# Antibody variants against a DUF6916 domain-containing protein

The target is a DUF6916 domain-containing protein from Pseudomonadota: MLDPALFSRQLTWADALRFVDQQVVVYVPAASGVAEIPLMVHSVTESPAAPGTHQFAISFQGPPNGPMAQGTYRLRHPELGDFAVFMTPMAQKADGFLYEACFSHVV

The starting antibody Fv, with heavy (H:) and light (L:) chains each numbered sequentially, is: VH: EVQLVESGAEVKKPGSSVKVSCKASGYTFSEYAHHWVRQAPGQGLEWMGGIILLLRQFYYAQKFQGRVTITADESTSTAYMELSSLRSEDTAVYYCARSSGEYLDVFDVWGQGTTVTVSS VL: QSALTQPASVSGSLGQSVTISCTGTSSDGERIKYVSWYQQHPGKAPNLMIYETTRASGVSNRFSGSKSGNTASLTISGLQAEDEADYYCSSKLPGFSIVFGGGTKLTVL

Here is the predicted structure of the unmutated complex.
Amino acid sequence: MLDPALFSRQLTWADALRFVDQQVVVYVPAASGVAEIPLMVHSVTESPAAPGTHQFAISFQGPPNGPMAQGTYRLRHPELGDFAVFMTPMAQKADGFLYEACFSHVV
Amino acid sequence: EVQLVESGAEVKKPGSSVKVSCKASGYTFSEYAHHWVRQAPGQGLEWMGGIILLLRQFYYAQKFQGRVTITADESTSTAYMELSSLRSEDTAVYYCARSSGEYLDVFDVWGQGTTVTVSS
Amino acid sequence: QSALTQPASVSGSLGQSVTISCTGTSSDGERIKYVSWYQQHPGKAPNLMIYETTRASGVSNRFSGSKSGNTASLTISGLQAEDEADYYCSSKLPGFSIVFGGGTKLTVL
């Protein structure tokens, strides 16, 4: 399903900052092929980390039909292109679901 | 048969480091996440961190940031946890556990545990 | 300090039912709480019993999981002597932090 090259592509903190105020698309397997799920970036948050590492999270607001199960998906950023991203549904809100992707990298 | 086998018990002095290994068999190692959970005598379970090789991601509990390093060797299907600057309160049983890509926080297979004793 | 609160102990007689609670600090209206349950006998590794509401492979149908509001529950029916153990709930918190409840010692009378 996912292109192996996506797993080697690192989403950096610099990349994450370019998610602020963006809409992204996640590709989800479906019975009729692949569903495109639009997500609005809700927040980009850095966490404390050991020297030489970065830890951060991106949260996304998705549509009310869901939730999309937790799992690894192809995510398309409008400028940066595609990434393999593990996403977890974190909350149900009145207007949809909130998801989180967490990252930890050696810098 | 799906199995996680950990290295043997360790006795360490305060200030030293310990590295525990966790050998996986019976499944494709890189398709699962591997975690470390410890349990001090008479206490509950405490997650320390995990590694997801496929995504090149690792996560550490805040309490252990700076002291724990979790690594893995795909060629030997072995996960490792190294804890440095040991103190007496680090005396515990250290478990490795795996989780699937669908349920990264659900530990369906556990190692037998490695007792680490820190005393002077 | 755990974000998941369990009673320290519960007890029940052979053949009865007991329920162990696991209460989070967050409202369910704003968070989806996925809880798993583990059984641990003395000197042994924990064993996965329930994840969400699904029994793990090989787990007796005497064990069931449920969720209401901000509380998940593990129910053990037809209590047997071998059910005497420690039980832990677990969940993922934001920032990919995995937490266990403090554990519940089940005593079979």
């Amino acid at each position: 399903m996912l292109d192996p090259a996506l797993f080697s592509r690192q989403l950096t903190w610099a990349d994450a900052l370019r998610f602020v105020d963006q809409q992204v698309v996640v590709y989800v397997p479906a019975a009729s092929g692949v569903a495109e799920i639009p997500l609005m970036v809700h927040s980009v948050t850095e966490s404390p980390a050991a020297p030489g590492t970065h830890q951060f999270a991106i949260s996304f607001q998705g549509p009310p039909n869901g939730p999309m199960a937790q799992g690894t998906y192809r995510l398309r950023h409008p400028e940066l292109g595609d990434f393999a991203v593990f996403m977890t549904p974190m909350a149900q809100k009145a207007d949809g679901f909130l998801y989180e992707a967490c990252f930890s990298h050696v810098v | 048969e799906v199995q996680l086998v950990e290295s043997g018990a360790e006795v360490k002095k305060p200030g030293s480091s310990v590295k525990v290994s966790c050998k996986a068999s019976g499944y494709t190692f890189s398709e699962y996440a591997h975690h470390w959970v410890r349990q001090a005598p008479g206490q509950g379970l405490e997650w320390m961190g995990g590694i997801i090789l496929l995504l090149r991601q690792f996560y550490y509990a805040q309490k252990f940031q700076g002291r724990v390093t979790i690594t893995a060797d795909e060629s030997t299907s072995t996960a490792y946890m190294e804890l440095s600057s040991l103190r007496s309160e680090d005396t515990a049983v250290y478990y490795c556990a795996r989780s699937s890509g669908e349920y990264l926080d659900v530990f369906d297979v556990w190692g037998q545990g490695t007792t680490v004793t820190v005393s002077s | 300090q755990s974000a998941l609160t369990q009673p320290a102990s519960v007890s029940g007689s052979l053949g009865q039912s007991v329920t162990i609670s696991c209460t989070g600090t967050s409202s369910d209206g704003e968070r989806i709480k996925y809880v798993s349950w583990y059984q641990q006998h003395p000197g042994k590794a924990p064993n996965l019993m329930i994840y969400e509401t699904t029994r793990a492979s090989g787990v007796s149908n005497r064990f069931s999981g449920s969720k209401s509001g901000n509380t998940a529950s593990l129910t053990i029916s037809g209590l047997q002597a071998e059910d005497e153990a420690d039980y832990y709930c677990s969940s993922k918190l934001p920032g990919f932090s995995i937490v266990f409840g403090g554990g519940t010692k089940l005593t079979v009378l």

Every structure and outcome here is a computed prediction, with no measured affinity behind it.

1. What follows from mutating L:proline 94 to asparagine? The design is far inferior by the score to its parent, the starting antibody. In CDR-L3, L:Pro94 rests against target Met90, while the mutant has no reliable modelled placement. A polar, more flexible residue may sacrifice both that nonpolar contact and the loop's shape.

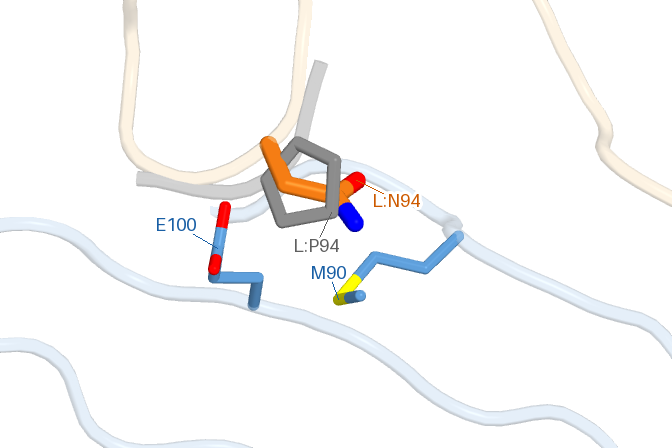
L:proline 94 to asparagine, with the old side chain gray, the new one orange, and target Met90 and Glu100 blue. Only one of the repeated predictions is pictured each time, with dashes for its possible hydrogen bonds; the discussion ignores those that don't recur across predictions.

2. How does H:tyrosine 59 to valine fare alongside L:glycine 95 to glutamate? By the score, the pair is far inferior. H:Tyr59 contacts target Cys102 and hydrogen-bonds to its backbone, and the L:Gly95 backbone bonds to target Glu100. The new complex is uncertain. Valine lacks the hydroxyl and glutamate could repel target Glu100, but their effects cannot be separated.

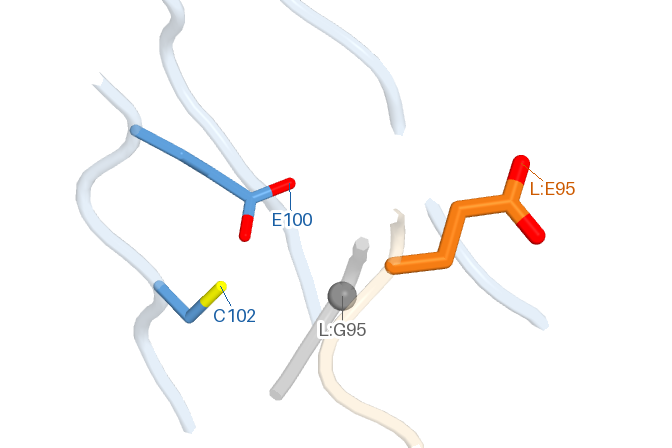
L:glycine 95 to glutamate, laid onto the parent's pose beside target Glu100 and Cys102.

3. What if H:glutamine 57 goes to phenylalanine and H:leucine 104 to aspartate? This design is far inferior to the parent and cannot be placed with confidence. H:Gln57 lies against target Phe103 and bonds to the backbone of target Ser104, while H:Leu104 meets target Phe86. Losing a hydrogen bond or putting a charge beside that ring could each be costly.

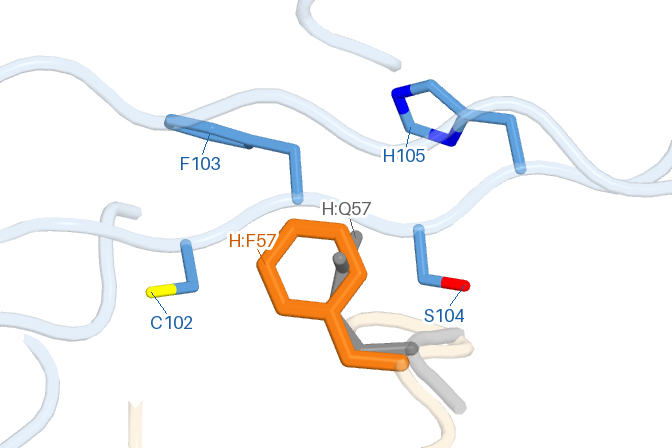
H:glutamine 57 to phenylalanine, with target Cys102 through His105.

4. What does H:leucine 54 to phenylalanine do? It gives an inferior design by the score. The CDR-H2 leucine touches target Phe7, and no dependable pose emerges for its replacement. Both side chains are hydrophobic, so the ring's size or shape may be the difficulty.

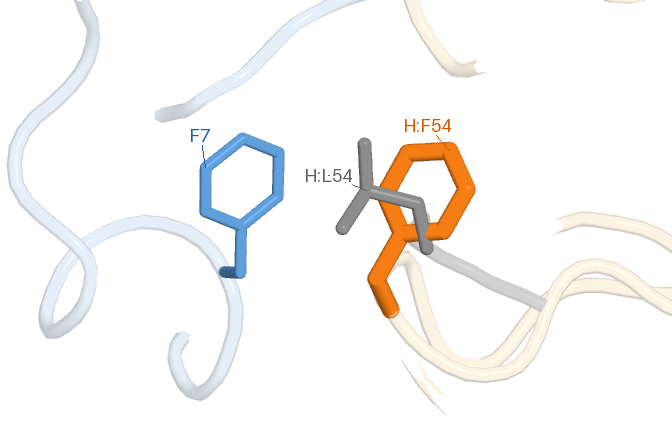
H:leucine 54 to phenylalanine, beside target Phe7.

5. How does H:glutamine 57 to isoleucine compare with the parent? It is inferior, and its binding geometry is unresolved. Isoleucine might still cover target Phe103, but its side chain cannot hydrogen-bond to the backbone of target Ser104, a plausible reason for the decline.

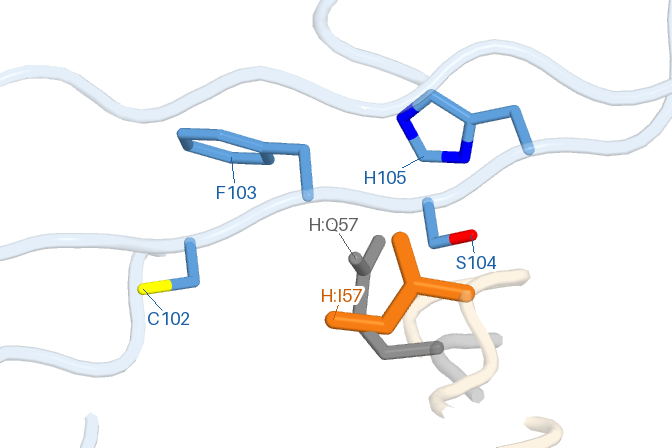
H:glutamine 57 to isoleucine, near target Phe103 and Ser104.

6. Where does H:leucine 54 to tyrosine rank? The score marks it inferior. With the mutant's position in doubt, nothing can be shown to replace leucine's contact with target Phe7. Taken with phenylalanine, the result suggests limited room for an aromatic ring.

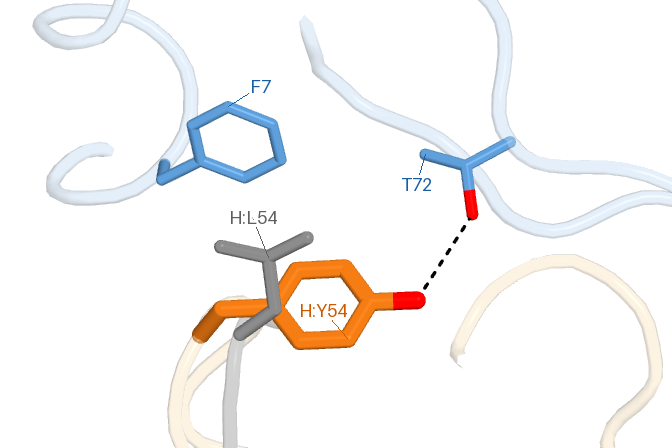
H:leucine 54 to tyrosine, with target Phe7 and Thr72.

7. What comes of pairing L:arginine 31 to leucine with L:phenylalanine 96 to leucine? The result is inferior by the score, without a trustworthy pose. L:Arg31 only grazes target Met90, Ala91 and Gln92, whereas L:Phe96 sits against target Cys102. Removing the ring may loosen that contact, though the lost charge could also matter.

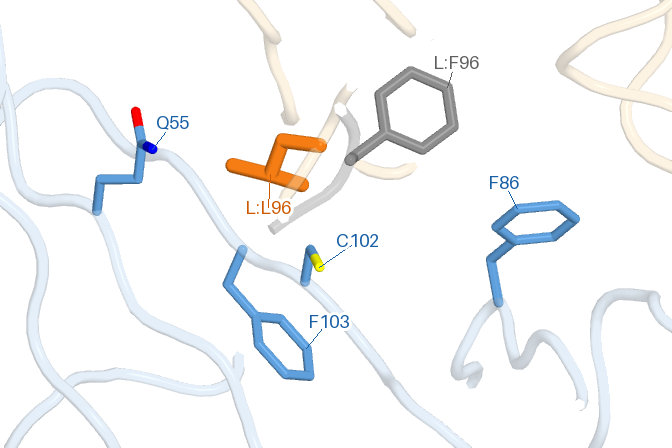
L:phenylalanine 96 to leucine, among target Gln55, Phe86, Cys102 and Phe103.

8. What is the effect of L:glutamate 30 to glycine? The design is far inferior by the score. L:Glu30 hardly reaches target Ala91 and Gln92, and the mutant has no settled placement, so contacts do not explain the drop. Glycine might make CDR-L1 too flexible.

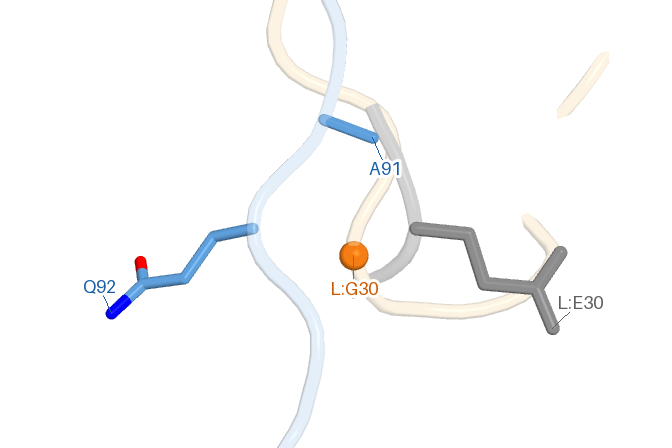
L:glutamate 30 to glycine, laid onto the parent's pose near target Ala91 and Gln92.

9. How does H:glutamine 57 to threonine turn out? It proves inferior to the parent, still the starting antibody, and its contacts are uncertain. Threonine is polar but short and branched, so it may be unable to span target Phe103 and the Ser104 backbone as glutamine does.

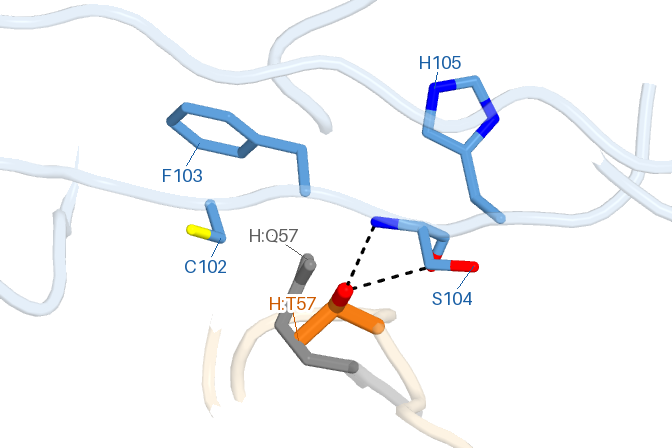
H:glutamine 57 to threonine, alongside target Cys102 through His105.

10. What happens with H:phenylalanine 58 to isoleucine plus H:glutamate 102 to aspartate? This design is superior by the score and becomes the parent. H:Ile58 gives up the ring's packing against target Ser104 and His105, keeps target Val106, and adds a backbone-to-backbone hydrogen bond with target Ser104. H:Asp102 loses a backbone bond to target Gln70 and merely brushes the surface. Elsewhere, H:Gln57 gains contact with target Ser104, H:Tyr59 bonds to the backbone of target Phe103, and H:Gln65 trades its bond to target Gln55 for contact with target Ala49. Closer pairing of CDR-H2 with the target strand may explain the gain, but neither mutation can be credited alone.

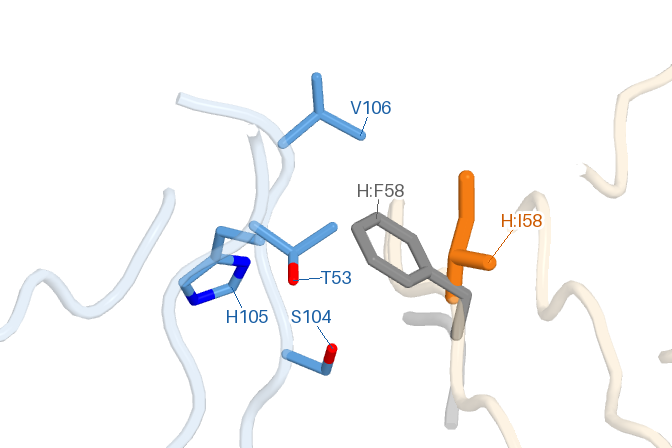
H:phenylalanine 58 to isoleucine, with target Thr53, Ser104, His105 and Val106.

11. What does H:tyrosine 59 to asparagine do to this parent? It leaves the design far inferior by the score. Tyrosine lies along target Cys102, Phe103 and Ser104, bonding to the backbone of the first two. Asparagine yields no credible pose and probably lacks the reach and surface to do both jobs.

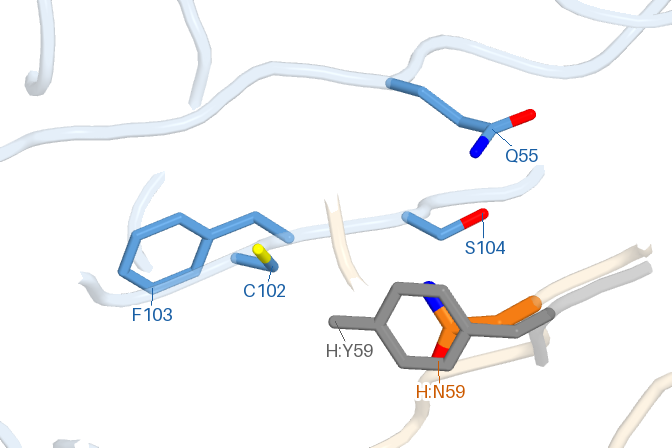
H:tyrosine 59 to asparagine, near target Gln55 and Cys102 through Ser104.

12. How does L:lysine 92 to leucine fare? Far superior by the score, it is carried forward. Lysine contacts target Phe86 and forms a salt bridge with target Glu100, and leucine keeps only the former. Burying a charge beside an aromatic ring may cost more than the salt bridge repays, a penalty leucine avoids.

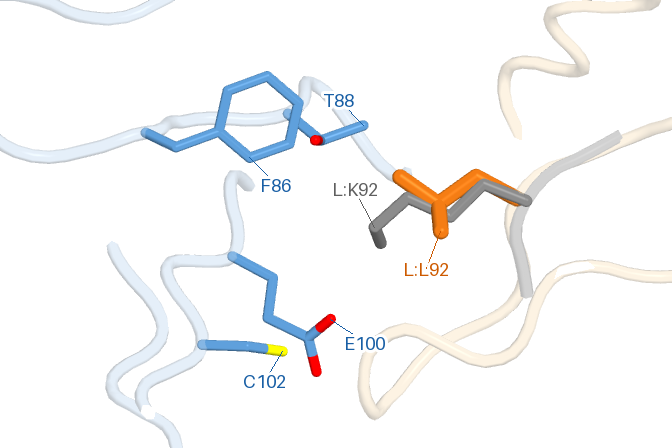
L:lysine 92 to leucine, among target Phe86, Thr88, Glu100 and Cys102.

13. What results from L:isoleucine 32 to glutamate with L:phenylalanine 96 to tyrosine? The combination is inferior to the parent. L:Glu32 retains target Ala91, Gln92 and Phe97 but loses target Pro67, Pro89 and Met90, including a backbone bond to the methionine. L:Tyr34 also leaves target Pro89. Since L:Tyr96 still meets target Phe86 and Cys102, the charge on a largely nonpolar patch is the likelier cause, though it is not tested alone.

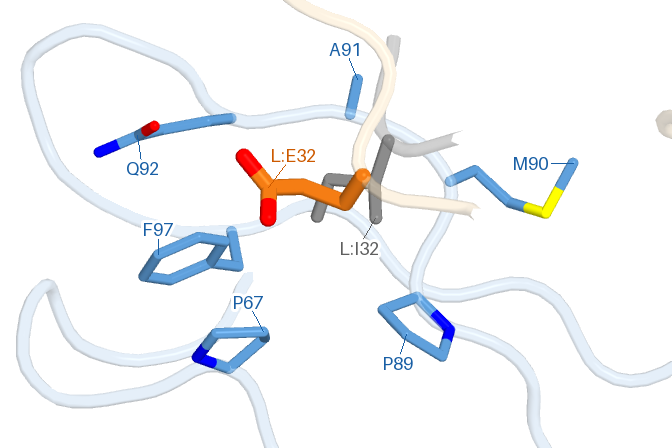
L:isoleucine 32 to glutamate, with target Pro67, Pro89 through Gln92, and Phe97.

14. What about H:leucine 54 to valine together with L:tyrosine 34 to tryptophan? The score is about level, and the parent stays. Valine preserves the contact with target Phe7, while tryptophan loses target Pro89 and finds no lasting partner. L:Lys33 gains a hydrogen bond to target Gln70, and both it and L:Leu92 reach target Thr88, perhaps offsetting the loss.

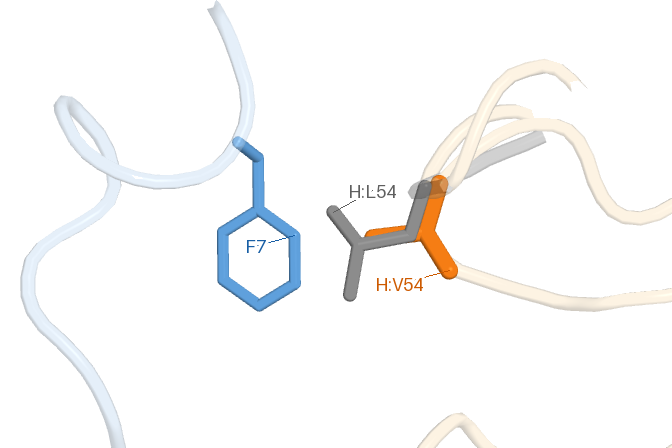
H:leucine 54 to valine, beside target Phe7.

15. Where does H:tyrosine 59 to glutamine stand? By the score it is far inferior. Glutamine only skims target Gln55, Cys102, Phe103 and Ser104, where tyrosine packs and bonds to the backbone. L:Tyr34 loses target Pro89, although H:Gln65 bonds to target Gln55 and L:Leu92 meets target Thr88. As with asparagine, an amide seems a poor substitute for the hydroxyl-bearing ring.

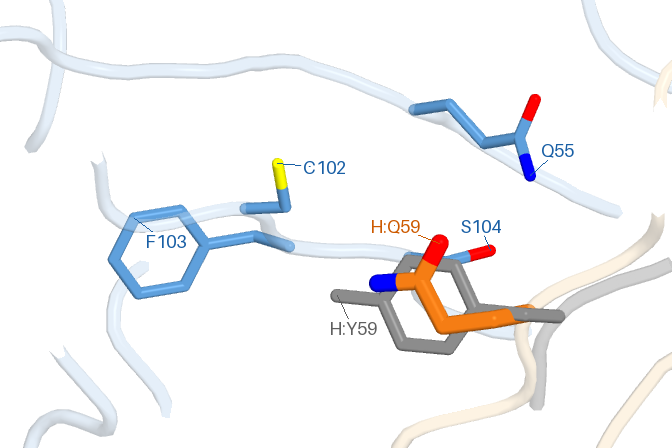
H:tyrosine 59 to glutamine, with target Gln55 and Cys102 through Ser104.

16. What follows from H:glycine 101 to leucine? The design is superior by the score and takes over as parent. This CDR-H3 position keeps its backbone bond to target Thr72, and its new side chain reaches target Phe7, plausibly filling unused hydrophobic space. H:Arg56 also gains a bond to the backbone of target Phe7, and L:Leu92 a contact with target Thr88.

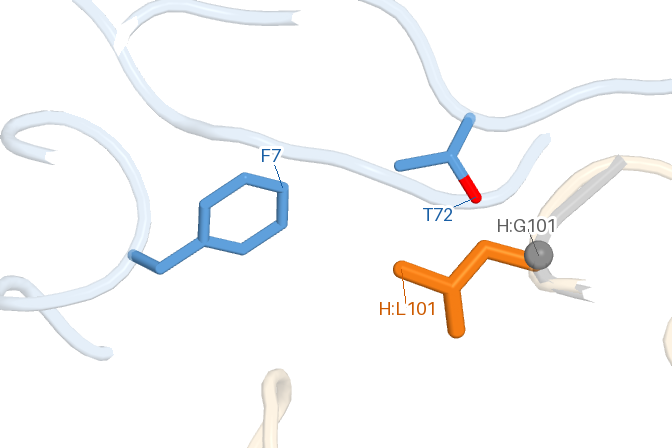
H:glycine 101 to leucine, near target Phe7 and Thr72.

17. How does H:isoleucine 58 to valine compare? It is roughly equivalent by the score, so isoleucine is retained. Valine keeps the backbone bonds to target Ser104 and the contact with target Val106, suggesting that a smaller branched residue suffices. H:Gln57 slips off target Phe103 and H:Tyr103 off target Gln70 at no evident cost.

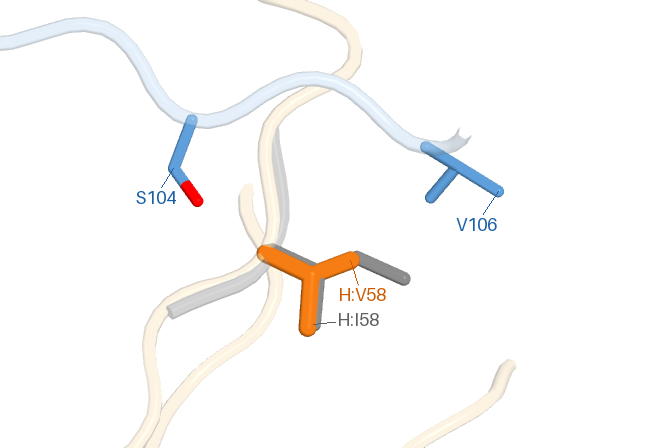
H:isoleucine 58 to valine, beside target Ser104 and Val106.

The best overall is design 16, far superior to the start by the score and with a confidently predicted interface. It carries H:Ile58, H:Leu101, H:Asp102 and L:Leu92: VH: EVQLVESGAEVKKPGSSVKVSCKASGYTFSEYAHHWVRQAPGQGLEWMGGIILLLRQIYYAQKFQGRVTITADESTSTAYMELSSLRSEDTAVYYCARSSLDYLDVFDVWGQGTTVTVSS VL: QSALTQPASVSGSLGQSVTISCTGTSSDGERIKYVSWYQQHPGKAPNLMIYETTRASGVSNRFSGSKSGNTASLTISGLQAEDEADYYCSSLLPGFSIVFGGGTKLTVL

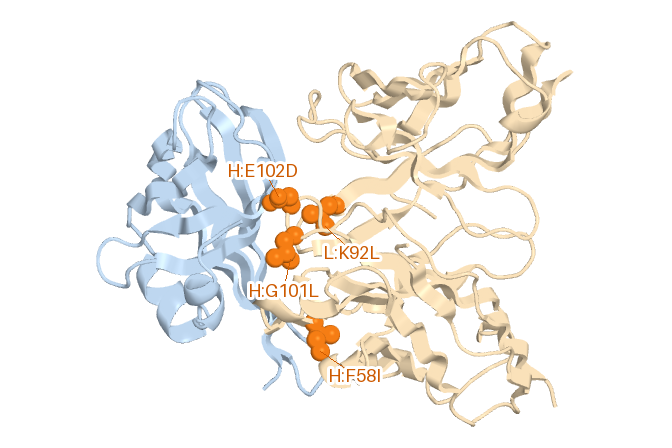
The whole final complex, with the target pale blue, the binder pale orange, and side chains that differ from the start as orange spheres.

The predictions favor a binder that lays CDR-H2 along the target strand from Cys102 to Val106. That calls for tyrosine at H:59, the long polar glutamine at H:57, and a compact branched residue at H:58 whose backbone pairs with target Ser104. They also favor hydrophobic cover for the target's rings: aliphatic side chains at H:54 and H:101 for target Phe7, and H:Leu104, L:Leu92 and L:Phe96 for target Phe86. Nonpolar L:Ile32 and L:Pro94 suit the patch around target Met90.

The predictions disfavor aromatics at H:54, isoleucine or threonine at H:57, amides at H:59, asparagine at L:94, glycine at L:30, and lysine at L:92 despite its salt bridge. Acidic residues at H:104, L:32 and L:95 also look unwelcome, though each appears only alongside another mutation.